# Tuning a minibinder against a fibronectin type III domain-containing protein

We began with a 77-residue minibinder that laid its first and third strands alongside strands of its target, a fibronectin type III domain-containing protein from Eubacteriales. The binder's first helix rested against the target as well.

Target sequence: MKTTTSTSYQNTSPSKTSTYYYKVIAYKTVNGKKYNGKYSSVIASATTPSRPTITVTSPSTRTVKVTWNKITGASGYEIYRKTSSSGTYTRIKTITSGSTLSYTNSSLTKGKTYYYKVRAYKNVNGKKLYSSYSSVKSVKCK

Starting binder: LEILRLKLFEVDENGNLEFVRVFQREVESDETDESVLQELMSEVREFIEDKHGVEPEVYEEPGAGGNTVYLKVIKLQ

Here is the predicted structure of the unmutated complex.
Amino acid sequence: MKTTTSTSYQNTSPSKTSTYYYKVIAYKTVNGKKYNGKYSSVIASATTPSRPTITVTSPSTRTVKVTWNKITGASGYEIYRKTSSSGTYTRIKTITSGSTLSYTNSSLTKGKTYYYKVRAYKNVNGKKLYSSYSSVKSVKCK
Amino acid sequence: LEILRLKLFEVDENGNLEFVRVFQREVESDETDESVLQELMSEVREFIEDKHGVEPEVYEEPGAGGNTVYLKVIKLQ
């Protein structure tokens, strides 16, 4: 039985999502001469990771939990916090596993609002390549 | 004279490539290829973000020996 269907798939969802795809190819020229293969491993390791999306909650007293999505290729994450709307962000934790997707910040002040942002990083030849920071999220600590 | 170049292509639903542009910069003697490539990739990301209003994501990491990075933009309207 042959089922050849030329079906036009139409995405008519009210919540429109458009996805655009790009390909980036790298090469070097040295005195006008092209070297494609010389850069393959360097180029493969020279990309920045995607920025994470975070959620921040206070699940128990004096405690805040920060969670984020897995970032493809990340070696880890850095969590930044400030303690007032006008304050300066400080890195409070470096996560060294790309598979760890949460951090619990303890011993906080009850009733105080804390502001968090997170970025992913990838280790490349002893150097960290960073994503952009997540959107800032805040929560009032229980 | 050493020049690093990134060719940017848009990929359509059928997998066809449409050339967009080249991002390039001379490598100075006190610079590394890695630092120049990081800068050029930042320019690529900015270009795509300016076009769509949303930062691109890396959705497939190239393996050892690859010279290609794949990016996507998910735009919710």

All the structures and binding effects here were computed, and none was observed experimentally. In each round, a script mutated the current lead, meaning the best binder so far.

## Round 1: L17A+E57S+K75R

This variant's predicted affinity was similar to the starting design's. Shortening second-strand L17 and loop residue E57 left them only grazing target K23 and S50, respectively. Third-strand R75 kept the backbone hydrogen bond to target S18, which needs no particular side chain. The lead stayed unchanged.

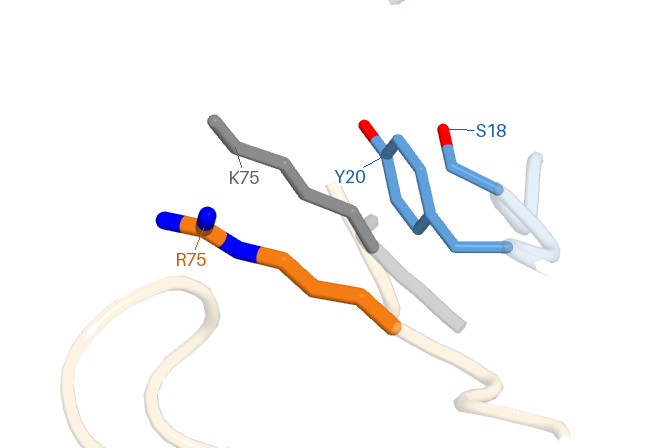
K75R near target S18 and Y20, with the old side chain gray, the new one orange and target residues blue. The close-ups each come from a single predicted structure, whose polar contacts are dashed; only those that persist from model to model count as bonds in the text.

## Round 2: G65P+T68S

These mutations left the modelled hold on the target as it was. Proline has no backbone NH to donate, and loop position 65 lost its hydrogen bond to target S40. On the third strand, S68 traded packing on target K23 for I25. Neither mutation was kept.

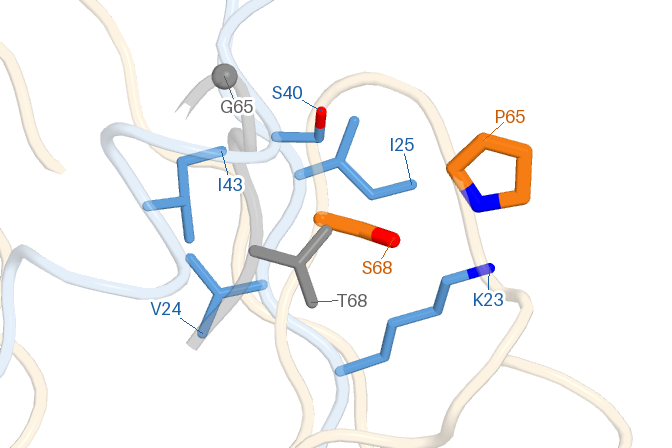
T68S and G65P with target K23, V24, I25, S40 and I43.

## Round 3: E34Q+L76I

With E34Q+L76I, engagement was predicted to be preserved. Neutral Q34 in the first helix settled against target V42, which glutamate had only brushed. Third-strand position 76 remained peripheral, near target K16 and T17. We stayed with the starting design.

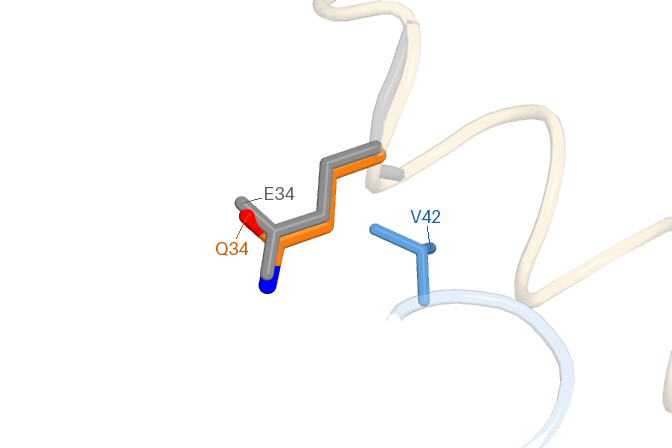
E34Q beside target V42.

## Round 4: E2L+E34V+Y59F

Computed binding resembled that of the current lead, which stayed in place. First-strand L2 gave up the salt bridge to target K28, but binder D30 formed one, perhaps compensating. In the helix, V34 packed against target V42, while loop residue F59 still met target Y21 without the hydroxyl.

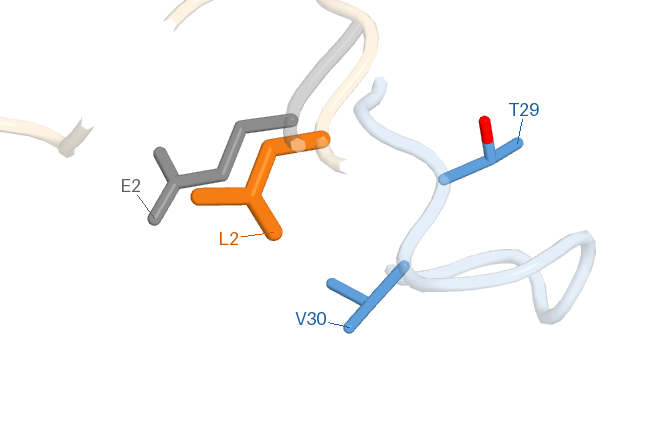
E2L with target T29 and V30.

## Round 5: E10D+L71S

Predicted affinity was lower, and we discarded the variant. First-strand E10 had rested on target Y22, while third-strand L71 had paired with the backbone of that tyrosine and packed against target V24. The variant could not be placed reliably on the target. Losing leucine's hydrophobic bulk was a plausible cause, though shortening E10 could also have mattered.

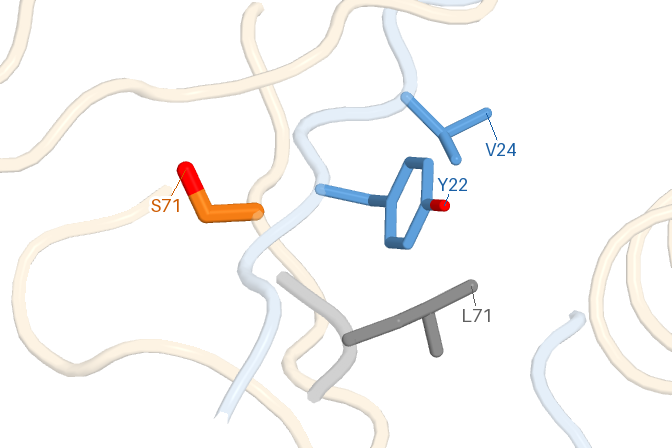
L71S laid onto the earlier pose, with target Y22 and V24.

## Round 6: I3E+Q77I

This pair left the predicted grip unchanged and was not retained. First-strand E3 kept its backbone bond to target T29. Terminal I77 kept its own to target K16 and extended its packing to T17 and S18. Both positions paired through the backbone, which probably explained their tolerance.

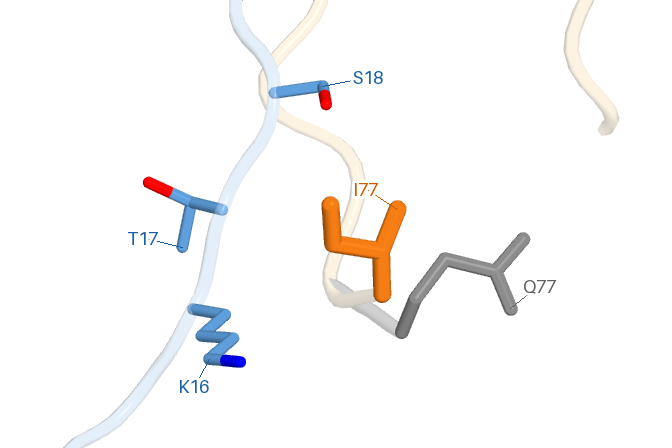
Q77I with target K16, T17 and S18.

## Round 7: L1T+H52L+Q77E

Engagement was expected to hold steady, so the lead stood. At the binder's two ends, T1 and E77 retained backbone bonds to target N31 and K16. In the helix, L52 lost histidine's hydrogen bond to target Y22 but still packed on Y20 and Y22, suggesting that covering those rings was enough.

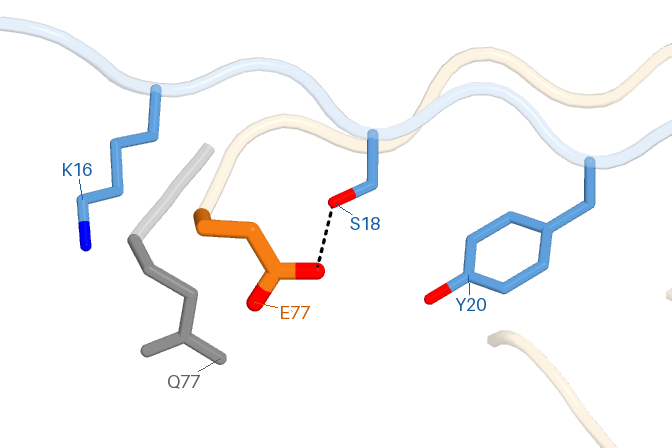
Q77E with target K16, S18 and Y20.

## Round 8: D33I+K72Q

Modelled binding matched the current lead's, and we moved on without either mutation. Isoleucine at helix position 33 surrendered a salt bridge to target K28 and a hydrogen bond to Y39, yet still leaned on that ring. Third-strand Q72 packed on target Y21 as lysine had. Neither charge appeared essential here.

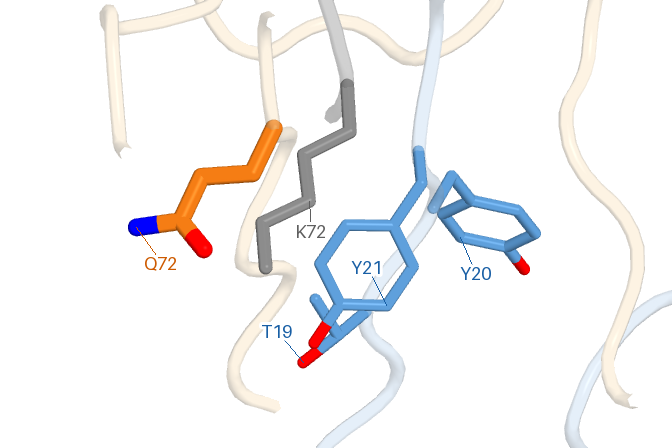
K72Q with target T19, Y20 and Y21.

## Round 9: R45V+K72R+I74A

Predicted affinity was similar, leaving the lead in place. Helix residue R45 had just reached target T48, whereas valine packed against T47. On the third strand, R72 maintained contact with target Y21, and position 74 stayed marginal to the interface as alanine.

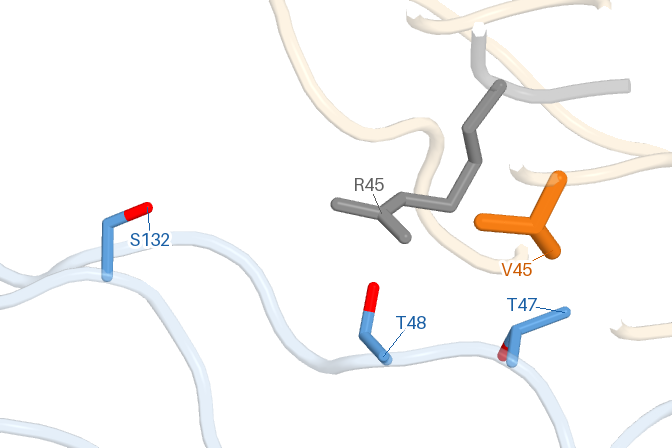
R45V with target T47, T48 and S132.

## Round 10: E55D+G66D+L76N

These mutations tightened the predicted hold, and all three entered the new lead. Loop position 55 switched its hydrogen bond from target S132 to S50. In the same loop, glycine 66 had scarcely met the target, but aspartate packed against target K38 and formed a backbone bond with Y39. Third-strand N76 hydrogen-bonded to target T17, which leucine's side chain could not do. These polar contacts plausibly helped, although their contributions could not be separated.

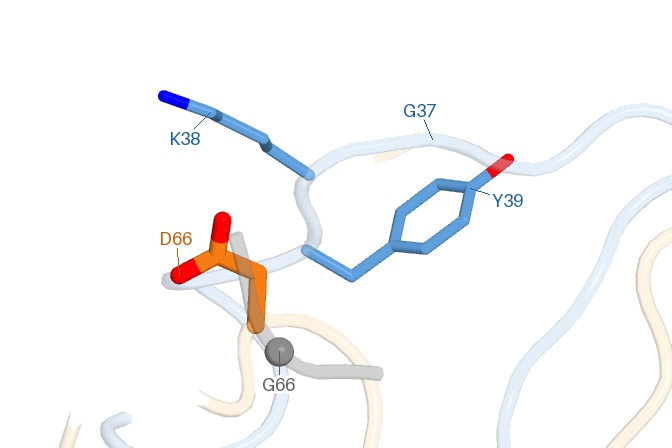
G66D with target G37, K38 and Y39.

## Round 11: L4K+E57L+G65P

Engagement was predicted to suffer relative to the new lead, so we dropped these mutations. First-strand L4 had packed on target K28 and Y39. Lysine instead put a positive charge beside K28, and binder D33 lost its salt bridge to that residue. In the loop, L57 gained contact with target V124, and P65 only skimmed S40. Charge repulsion was the likeliest explanation.

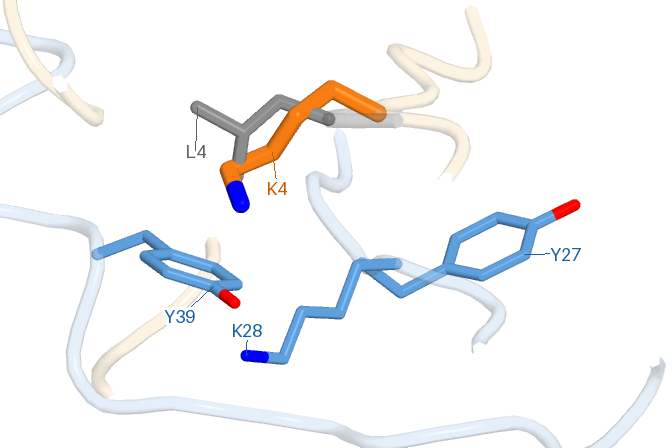
L4K with target Y27, K28 and Y39.

## Round 12: I3Q+E49Q+T68M

Computed binding resembled the current lead's, and nothing was carried forward. First-strand Q3 preserved backbone pairing with target T29, and helix position 49 still made no lasting contact. The longer M68 on the third strand reached target I25 as well as K23, with no net benefit to the variant.

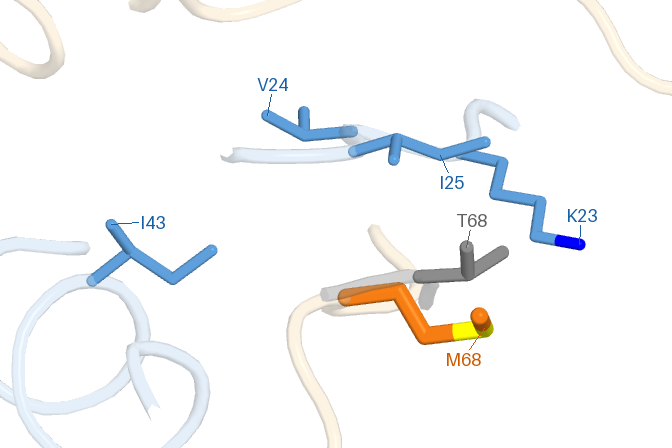
T68M with target K23, V24, I25 and I43.

## Round 13: R5K+L37Y

Predicted affinity was far higher, and this variant became the lead. In the first helix, L37 had touched target Y39 and V42. Tyrosine spread across target A26, V42, I43, A46 and T47, and hydrogen-bonded to T47. An aromatic ring with a polar tip suits such a largely nonpolar patch bordered by threonine.

First-strand K5 kept its backbone bond and packing with target Y27 but lost arginine's hydrogen bond to T29. Elsewhere, binder D66 lost its backbone bond to target Y39. The contacts pointed to Y37 as the main contributor, though it was not tested alone.

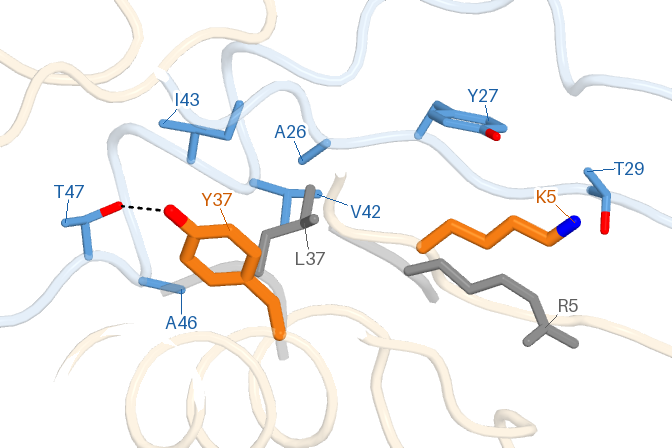
L37Y and R5K with target A26, Y27, T29, V42, I43, A46 and T47.

## Round 14: K5N+V69Q+L71S

These mutations left the modelled hold much looser, and we rejected them. First-strand N5 added hydrogen bonds to target Y27 and T29. However, third-strand positions 69 and 71 lost their backbone pairing with target V24 and Y22, and the pose shifted. Polar replacements for two hydrophobic residues probably unsettled that strand. L71S had now featured in two setbacks, though never by itself.

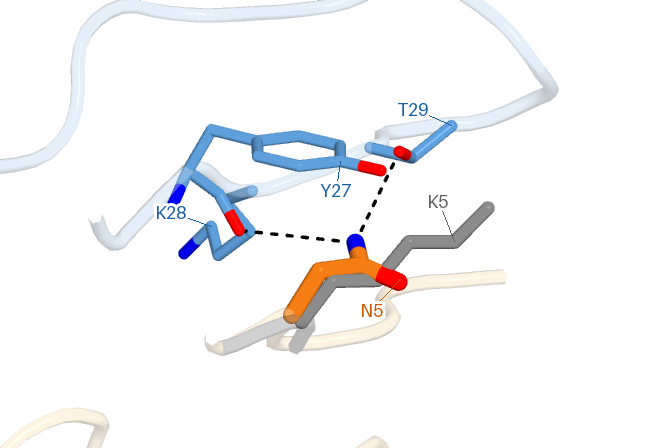
K5N with target Y27, K28 and T29.

## Round 15: V44Y+D55Q+K75S

Engagement was expected to be severely impaired, so the lead remained. Loop residue D55 had by now formed a salt bridge with target R51, and neutral glutamine replaced it with packing on T48. Helix position 44 still hardly touched target V24, and third-strand S75 kept its backbone bond to target S18. The lost charge pair or crowding by tyrosine may have contributed, but the contacts did not settle the cause.

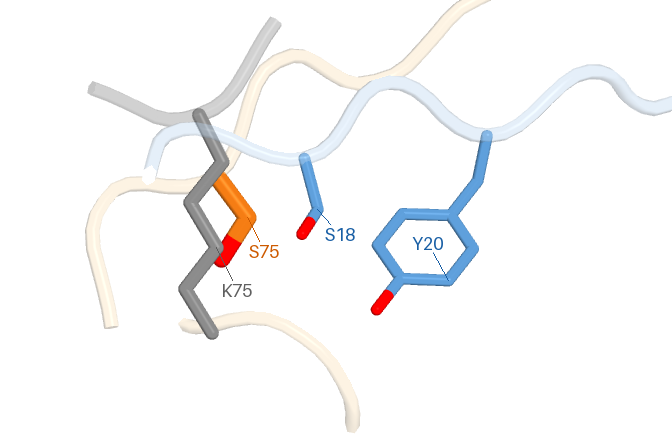
K75S with target S18 and Y20.

## Round 16: E34A+I74F

Predicted binding trailed far behind the current lead's, and the pair was set aside. In this lead, helix residue E34 packed on target V42 and A46, which alanine could barely reach. Binder L4 and D33 also lost contact with target Y39. Glutamine and valine had been tolerated at position 34 earlier, so size may have mattered more than charge. Third-strand F74 remained peripheral, but its bulk could have contributed.

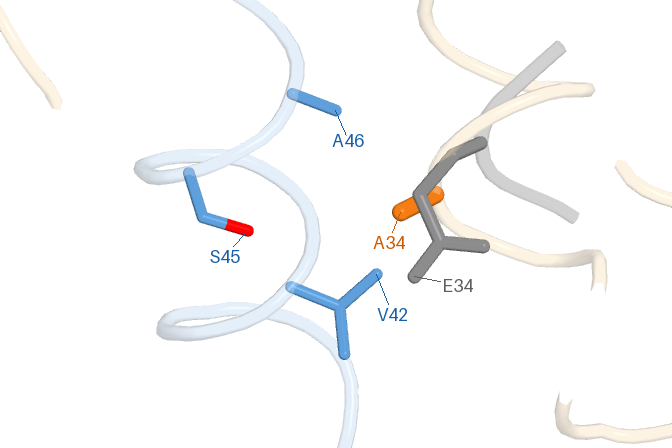
E34A with target V42, S45 and A46.

## Round 17: Y37F+V58A+I74F

Computed affinity was much lower, and the lead was unchanged. In the helix, F37 kept most of tyrosine's packing but lost both the contact and the hydrogen bond with target T47. Loop position 58 lost its backbone bonds to target S50 and T72, while F74 again only grazed target S18 and T19. The hydroxyl looked valuable, but V58A and the recurring I74F could share the blame.

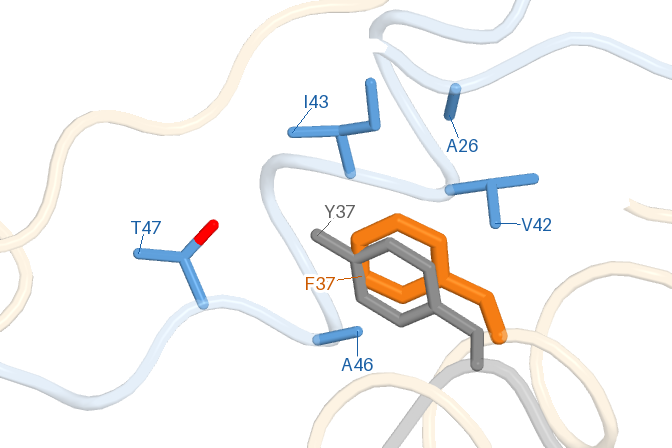
Y37F with target A26, V42, I43, A46 and T47.

## Round 18: N67I+N76H

This pair left the predicted hold far looser and was not adopted. Loop residue N67 had hydrogen-bonded to the backbone of target Y39 and S40. Isoleucine lost those bonds, although it kept backbone pairing with target A26 and gained packing on A26, I43 and A44. Third-strand H76 still hydrogen-bonded to target T17. Extra hydrophobic contact apparently could not replace asparagine's amide.

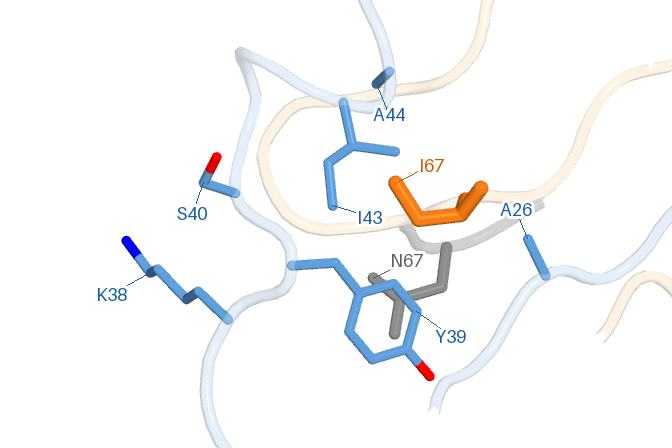
N67I with target A26, K38, Y39, S40, I43 and A44.

## The best design and what the target wants

The best design came from round 13 and carried R5K+L37Y+E55D+G66D+L76N. It had a confidently modelled interface and was predicted to bind far better than the starting design.

Final binder: LEILKLKLFEVDENGNLEFVRVFQREVESDETDESVYQELMSEVREFIEDKHGVDPEVYEEPGAGDNTVYLKVIKNQ

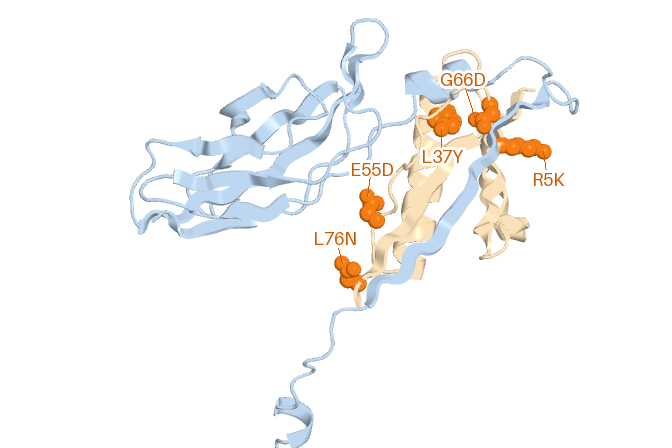
The final complex, with the target pale blue, the binder pale orange and side chains differing from the start as orange spheres.

The predictions favored backbone pairing along two binder strands, the first following target Y21 to T29 and the third following target K16 to V24. Binder positions 3 and 77 accepted varied side chains, whereas 69 and 71 seemed to need hydrophobic ones.

In the helix, the models favored tyrosine at binder position 37, covering the target's nonpolar patch and bonding to T47, with a side chain larger than alanine at 34. Around the edges, they favored polar partners: binder D55 for target R51, binder N67 for the backbone of target Y39 and S40, and binder N76 for target T17.

The changes they suggested avoiding were a positive charge at binder position 4 beside target K28, polar residues at 69 and 71, loss of the Y37 hydroxyl or N67 amide, and possibly bulky aromatics at 44 and 74. Because every round combined mutations, each of these preferences remained an inference.